Q: The target is a CheW-like domain-containing protein from Crocosphaera: MSTTETSSLSRLEELLPQLFETPQIQGEPYLRCQLTPEINGLVSMEFVRESLLVPGEQVTFLPNMSSFVMGLITSRDRVFFVIDLPHLLGLTSPCPLLQTYQMIVIRTSSLMSQTNNKELFLGLAVPRIQGVIRVISEERETPQKDLPESLLPFIQETLKEGDNTLPILNLINIVQKVAEN

The starting nanobody, numbered sequentially along its chain, is: QVQLQQSGGGLVQAGGSLRLSCAASGRTEIVFNVGWFRQAPGKEREFVGGIHRLVDSTTYADSVRGRFTISRDDAKATVYLQMNSLKPEDTAVYYCATGIGPGKNWSVGAFDIWGQGTQVTVSS

The predicted pose of the binder on its target:
């Protein structure tokens, strides 16, 4: 038995990292959601407990709160406040009463680095939850000027998606906005 | 519903310390803020300090800053007011309170649920 591929084997060894690193699922998962007809956003799946389709009657609307606090959900063993996310971001007027809400439930204690605390949840109501995408570090960009100024304080980074700019939402700043009012 | 039960208080000499407790019961998942207030005879109820669970922040009135500290024990659903370097001017009935909502608004009118009140008397 003889091998005639010593040079070929050496070249293959140089290429192996490139060939086999791709079988792993690359990039961090983000939940893609619609904020307005013109603007979509990304929410880190690290802090998403679940996504829900909620009948409107399960939301108890609460007066005398900030306009972006829609109300409270108490269905089953869940209790959390519902936040009108596009309105909080300054993109829309308050969401009207709907028969169904799409909702991203986030874990706030973990997000705010509050270890050993009982988890608190917030529901982020959005027009549409679109699915999960994966984002690698090289795709992330800092330019944000082609987005509304009201949104800028709540953007961590951006991506290009075709001709559109896709903001990664800063959930910490969103929770801080909720806590302040 | 949420109920607040206060404990602590009493008589102490100036320069002394006291710790007040505010234990929440019921649907404590909606208790996002706890404020401490006080009311001296003939005066309006005034804000002393507060704590918010979402952002782990504390806020203090200028008159007590540096002397009073608010902390929490989530396992017991309890908030504490540690009062150090007490002055006769701190003599009042102290109340804890919570409002229904995720935000922090420390005005008296933002609070729907109040503890029963605890007398603190600081002798000179």
């Amino acid at each position: 038995m003889s091998t005639t591929e010593t040079s070929s084997l050496s070249r293959l060894e140089e290429l192996l990292p490139q060939l086999f690193e791709t079988p792993q699922i690359q990039g961090e998962p983000y939940l893609r959601c619609q904020l307005t007809p013109e603007i979509n956003g990304l929410v880190s799946m690290e802090f998403v407990r679940e996504s829900l389709l909620v009948p409107g009657e399960q939301v108890t609307f609460l007066p005398n709160m900030s306009s972006f606090v829609m109300g409270l959900i108490t269905s089953r063993d869940r209790v959390f406040f519902v936040i009108d996310l596009p309105h909080l971001l300054g993109l829309t007027s308050p969401c009207p009463l709907l028969q169904t809400y799409q909702m991203i439930v986030i874990r706030t204690s973990s997000l705010m680095s509050q270890t050993n605390n009982k988890e608190l949840f917030l529901g982020l109501a959005v027009p549409r939850i679109q699915g999960v995408i994966r984002v690698i570090s090289e795709e992330r960009e800092t330019p944000q000027k082609d987005l509304p100024e009201s949104l800028l304080p709540f953007i961590q980074e951006t991506l290009k998606e075709g001709d559109n700019t896709l903001p990664i939402l800063n959930l910490i700043n969103i929770v801080q906005k909720v806590a302040e009012n | 519903q949420v109920q607040l039960q206060q404990s602590g208080g009493g008589l102490v000499q100036a320069g002394g310390s006291l710790r007040l407790s505010c234990a929440a019961s019921g649907r404590t998942e909606i208790v996002f803020n706890v404020g401490w207030f006080r009311q001296a005879p003939g005066k309006e109820r005034e804000f002393v300090g507060g704590i918010h669970r979402l952002v782990d922040s504390t806020t203090y009135a200028d008159s007590v800053r540096g002397r009073f500290t608010i902390s929490r024990d989530d396992a017991k659903a309890t908030v504490y007011l540690q009062m150090n370097s007490l002055k006769p001017e701190d003599t009042a009935v102290y109340y804890c309170a919570t409002g229904i909502g995720p935000g922090k608004n420390w005005s008296v009118g933002a609070f729907d649920i109040w503890g029963q009140g605890t007398q603190v008397t600081v002798s000179s």

A: All structures and effects on binding here are a model's predictions, not measurements.

Q: Does the binder's P102F mutant bind more tightly than the starting design?

A: No, predicted binding is far weaker. In CDR3, P102 nestles against target V69, F81 and V178, whereas with phenylalanine no reliable binding pose emerges. The larger ring probably doesn't fit.

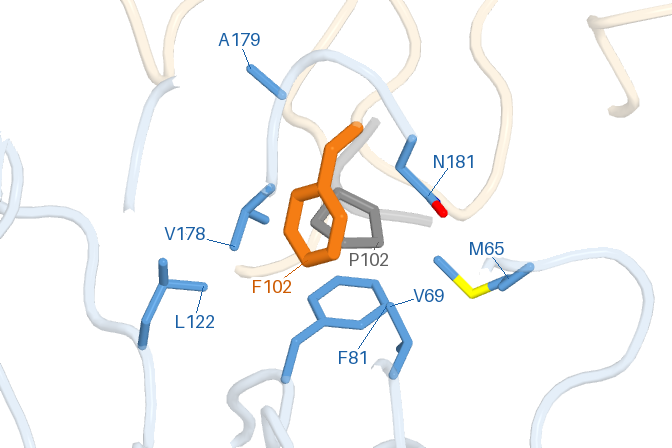
P102F near target V69, F81 and V178, with the old side chain gray, the new one orange and target residues blue. Each close-up shows one of several predicted models, with close polar atoms joined by dashes; the text follows the consensus of the predictions, so the two can differ.

Q: After I30Y/P102S, does the binder attach better?

A: No, it is predicted to attach far less well. I30 in CDR1 normally rests on target V79 and F81, sharing F81 with P102. The mutant can't be placed with confidence, and either mutation could be responsible.

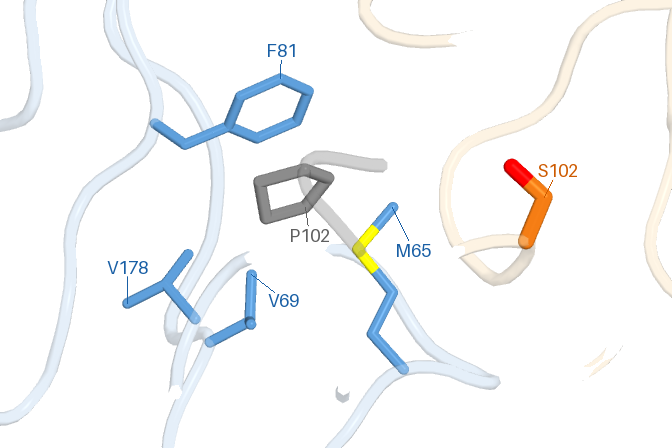
P102S, overlaid on the parent's pose, near target V69, F81 and V178.

Q: Is I30G/P102F a better binder than the parent?

A: No, it is modelled as far poorer, with no dependable pose. Glycine removes the side chain that meets target V79 and F81, but P102F is already very damaging alone, so the cost of I30G is unclear.

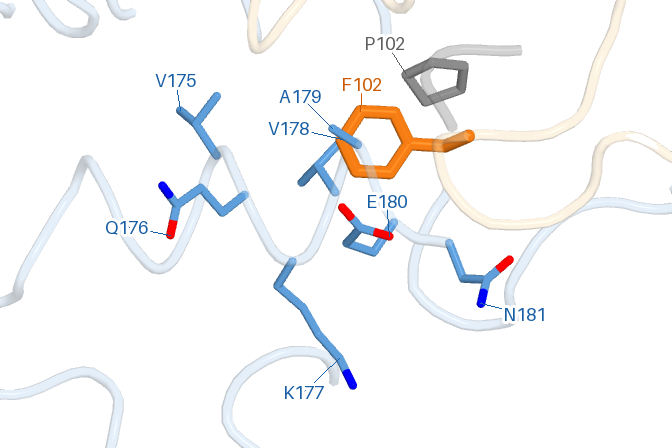
P102F, overlaid on the parent's pose, near target V178, A179 and E180.

Q: Would D56F/G103T disrupt binding?

A: No, it enhances predicted binding and becomes the parent. G103 in CDR3 only grazes the target, while threonine hydrogen-bonds to the backbone of target V178 and leans on N181. Position 56 in CDR2 just brushes target Q114 either way, and the binder's framework R72 gains a hydrogen bond to Q114. The contacts point toward threonine, but this mutant can't separate the two mutations.

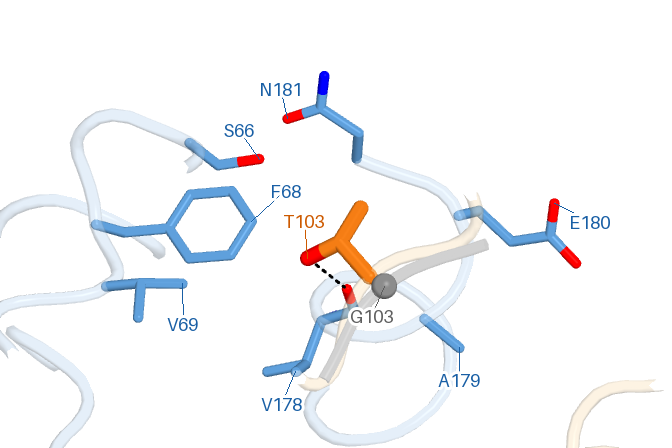
G103T near target V178, A179 and N181.

Q: Does V55I tighten binding?

A: No, predicted binding is essentially unchanged, so valine stays. V55 in CDR2 lies against target Q176 and A179. Isoleucine keeps both and also reaches E180, but an extra methyl beside a charged residue presumably offers little.

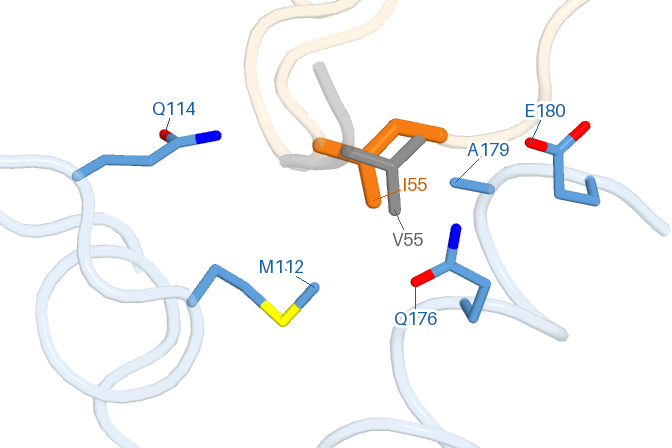
V55I near target Q176, A179 and E180.

Q: Does the binder attach better after T103G?

A: No, it is expected to attach less well, so T103 is kept. Glycine gives up the hydrogen bond to target V178 and the packing against N181, and closer contact between binder F56 and target Q114 doesn't compensate. This reversal isolates threonine's contribution, which probably comes from fastening CDR3 to the target's C-terminal end.

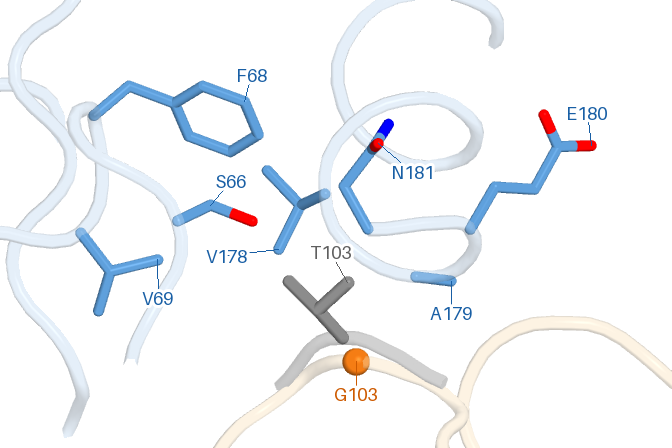
T103G near target V178, A179 and N181.

Q: Is the P102W version a better binder?

A: No, it is predicted to be far poorer. Proline's fit against target V69, F81 and V178 gives way to an uncertain pose. As with phenylalanine, the site seems too small, and the loop may also need proline's rigidity.

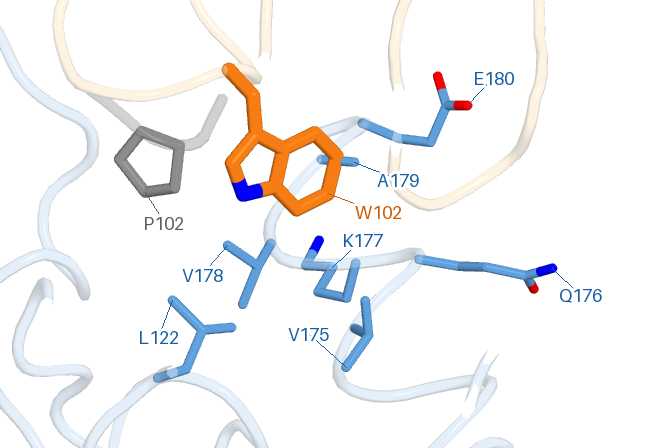
P102W, overlaid on the parent's pose, near target L122, V175 and V178.

Q: Would I100W disrupt binding?

A: Yes, predicted binding is severely disrupted. I100 in CDR3 touches target M65 in the parent, and the mutant finds no convincing pose. Tryptophan is also hydrophobic, so its size or shape is the likely problem.

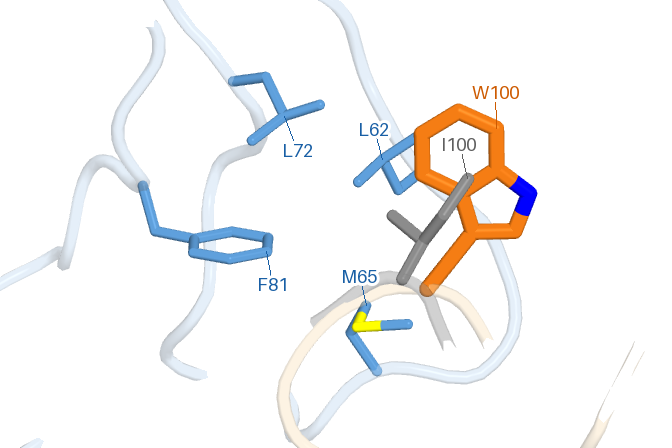
I100W near target L62, M65 and F81.

Q: Does the F56N mutant bind more tightly?

A: Yes, it is predicted to bind more tightly and is carried forward. Both side chains only skim target Q114, though binder I100 gains contact with target L62. A small polar residue may suit this peripheral position better than an aromatic ring, but the local contacts don't explain the gain.

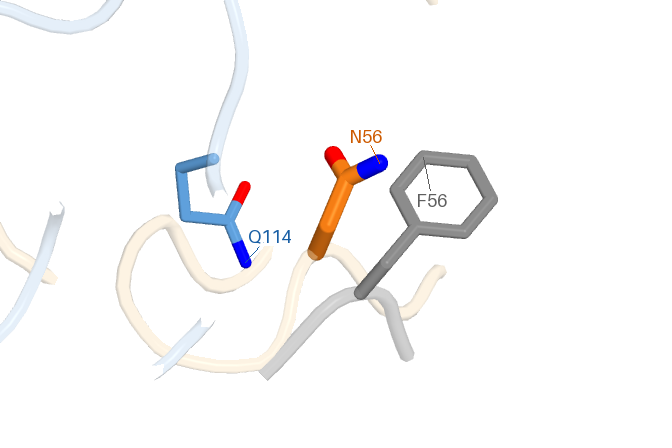
F56N near target Q114.

Q: After N56E, does the binder attach better?

A: No, it attaches less well in the model, so N56 stays. Glutamate grazes target S113 instead of Q114. Binder L54 trades target L120 for A179, binder E29 loses its salt bridge to target K118, and binder R72 loses its hydrogen bond to target Q114. The longer, charged side chain may shift the surrounding interface.

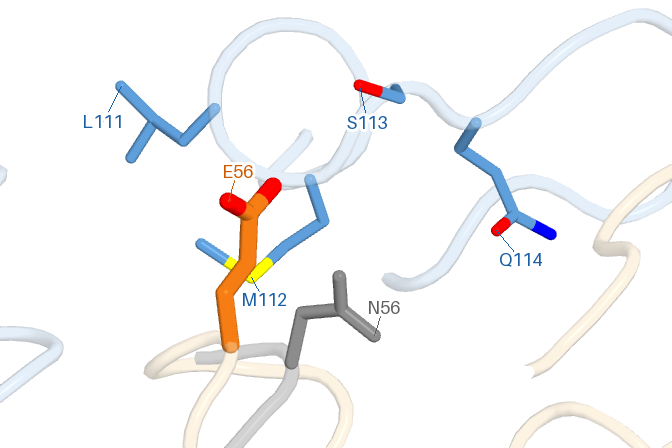
N56E near target S113 and Q114.

Q: Is H52N a better binder than the parent?

A: Yes, it is predicted to be better and becomes the parent. H52 in CDR2 presses on target A179, which asparagine hardly reaches. Nearby, binder L54 gains target L122, V178 and A179 while leaving L120. The smaller residue may let that leucine settle into the hydrophobic surface, outweighing the lost salt bridge between binder E29 and target K118.

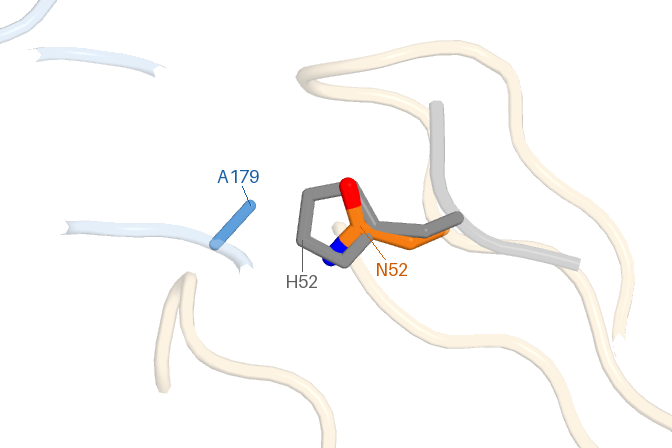
H52N near target A179.

Q: Would R53H/I100P disrupt binding?

A: Yes, modelled binding is badly disrupted, leaving no trustworthy pose. In the parent, R53 in CDR2 lies on target L120, and I100 meets target M65 and F81. Histidine has less reach and proline constrains the backbone, but their effects can't be separated.

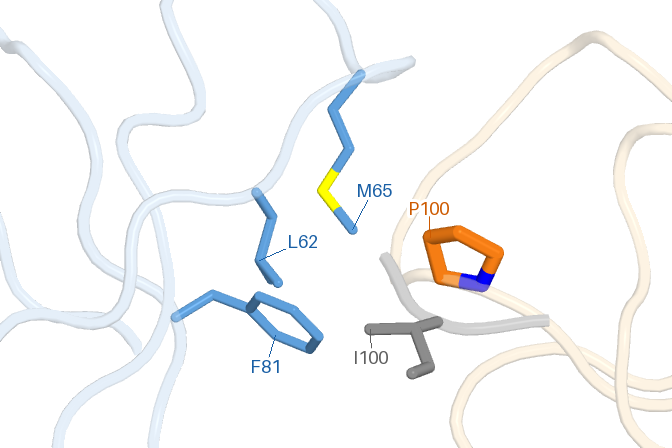
I100P, overlaid on the parent's pose, near target L62, M65 and F81.

Q: Does F32W give tighter binding?

A: No, predicted binding is far weaker. F32 in CDR1 sits against target F81 and L120, while tryptophan meets F81, L122 and V178. Binder L54 loses those last two partners and moves to target L120, which binder R53 leaves. New contacts form with target V79 and M112, yet the bigger ring seems to crowd leucine out of a better position.

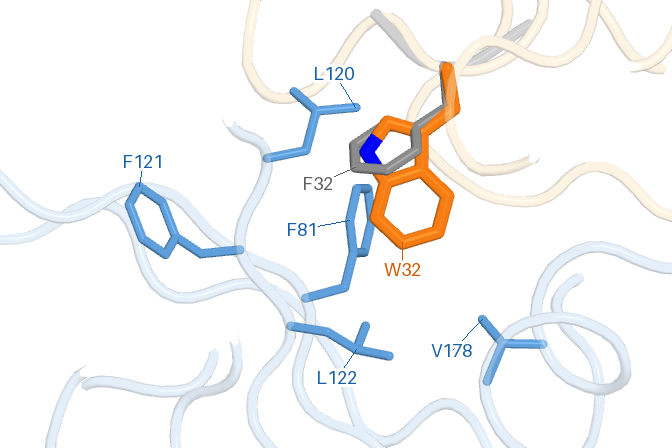
F32W near target F81, L120, L122 and V178.

Q: Does the binder attach better with R53V?

A: No, it is expected to attach far less well, and its placement becomes uncertain. Arginine's long side chain can lay its hydrocarbon stretch along target L120. Short, branched valine probably can't reproduce that, despite being hydrophobic.

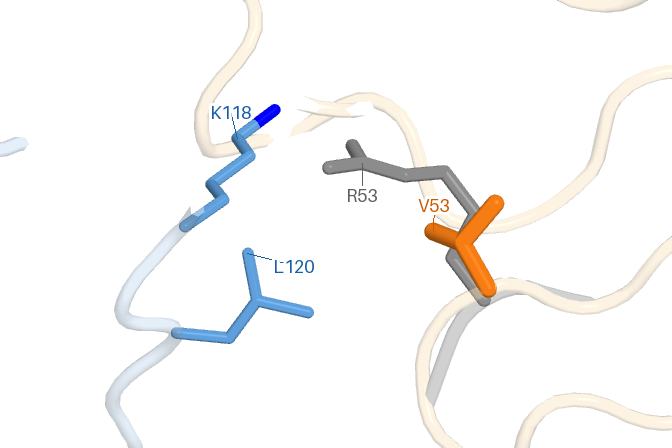
R53V near target K118 and L120.

Q: Is the N52F version a better binder?

A: No, it is computed to be far poorer, with no credible pose. Asparagine makes only glancing contact with target A179, but that needn't mean there is space to fill. The order of asparagine, then histidine, then phenylalanine suggests that bulk here gets in the way.

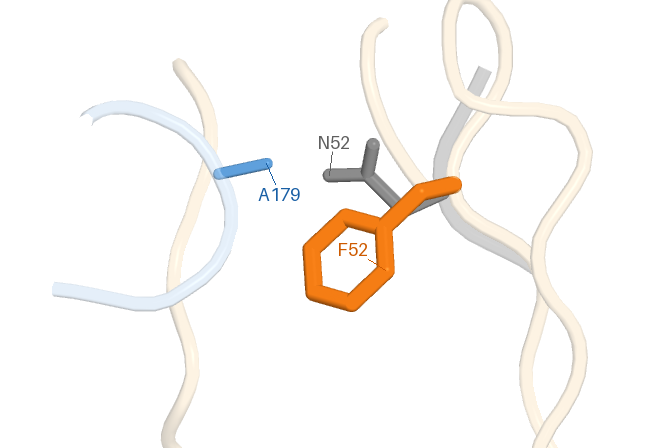
N52F, overlaid on the parent's pose, near target A179.

Q: Would L54E disrupt binding?

A: Yes, predicted binding is greatly disrupted. L54 in CDR2 sits among target T108, L122, V175, V178 and A179, with a backbone hydrogen bond to Q114. The mutant adopts a different pose, where glutamate forms a salt bridge with target R134. Burying a charge in the original, largely nonpolar site is probably too costly.

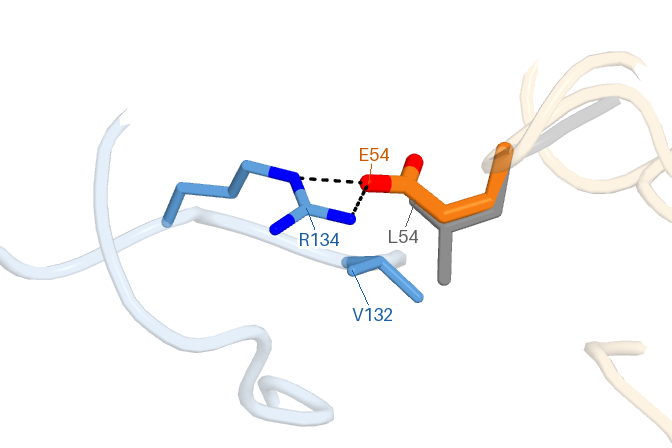
L54E, with the parent overlaid on the new pose, near target V132 and R134.

Q: Does the I30T mutant bind more tightly?

A: No, modelled binding is far weaker. Isoleucine spans target V79 and F81, whereas threonine keeps only V79. Both are branched, but threonine is shorter and more polar, which suggests that nonpolar contact with the target's F81 ring matters.

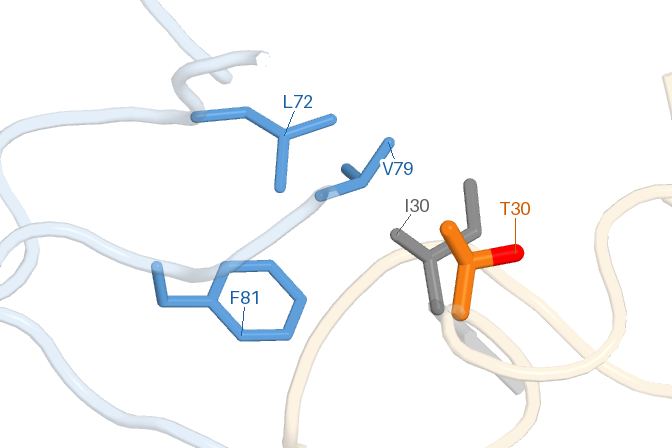
I30T near target L72, V79 and F81.

Q: After F32A/N56V, does the binder attach better?

A: No, it is predicted to attach far less well, and no pose is reliable. Alanine removes the ring that meets target F81 and L120, while valine replaces a polar residue near target Q114. Losing the ring looks the likelier cause, but neither mutation is isolated.

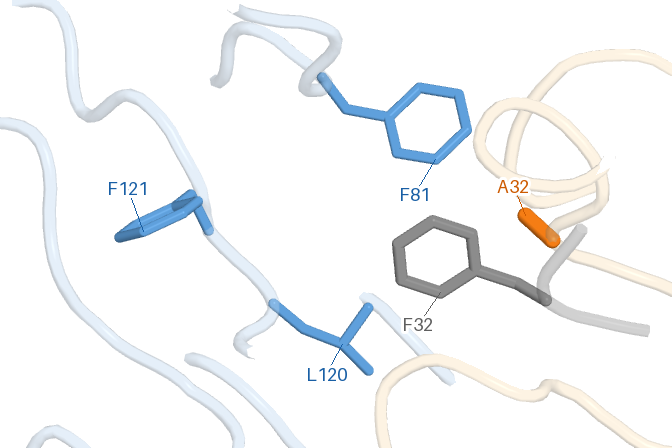
F32A near target F81, L120 and F121.

Q: Which design is best overall?

A: The H52N/D56N/G103T mutant, which is predicted to bind far better than the start and has a confidently modelled interface. Its sequence is: QVQLQQSGGGLVQAGGSLRLSCAASGRTEIVFNVGWFRQAPGKEREFVGGINRLVNSTTYADSVRGRFTISRDDAKATVYLQMNSLKPEDTAVYYCATGIGPTKNWSVGAFDIWGQGTQVTVSS

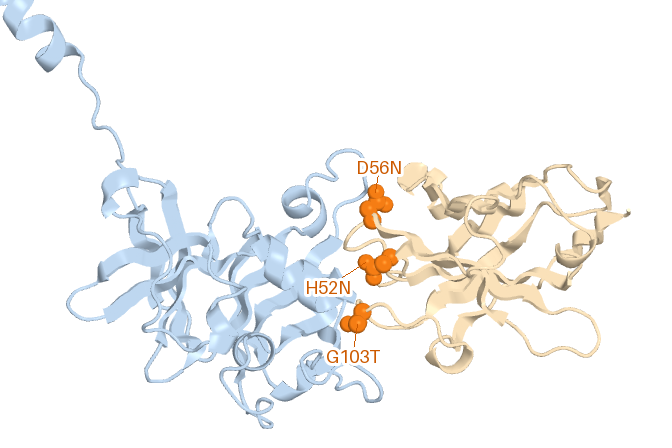
The final complex, with the target pale blue, the binder pale orange and the H52N/D56N/G103T side chains as orange spheres.

Q: What does this target want from a binder?

A: The predictions favor closely fitted nonpolar side chains on two adjoining patches. Binder I30, F32, I100 and P102 gather around target F81, while binder L54 fills the site lined by target L122, V175, V178 and A179. That calls for aliphatic residues at binder positions 30, 54 and 100, a phenyl ring at 32 and compact proline at 102, supported by the long R53 side chain on target L120.

Around this core, they favor polar anchors: binder T103 bonds to the backbone of target V178, and binder K104 to the backbone of target A179 and the charge of E180. Framework R72 and D74 also bond to target Q114 and K118, though of these anchors only T103 is probed by a mutation. Small, neutral asparagine fares best among the residues tried at binder positions 52 and 56, and 55 accepts valine or isoleucine.

In the binder, the predictions argue against aromatic bulk at 52, 100 or 102, tryptophan at 32, shorter side chains at 30 or 53, and glutamate at 56 or, above all, at 54.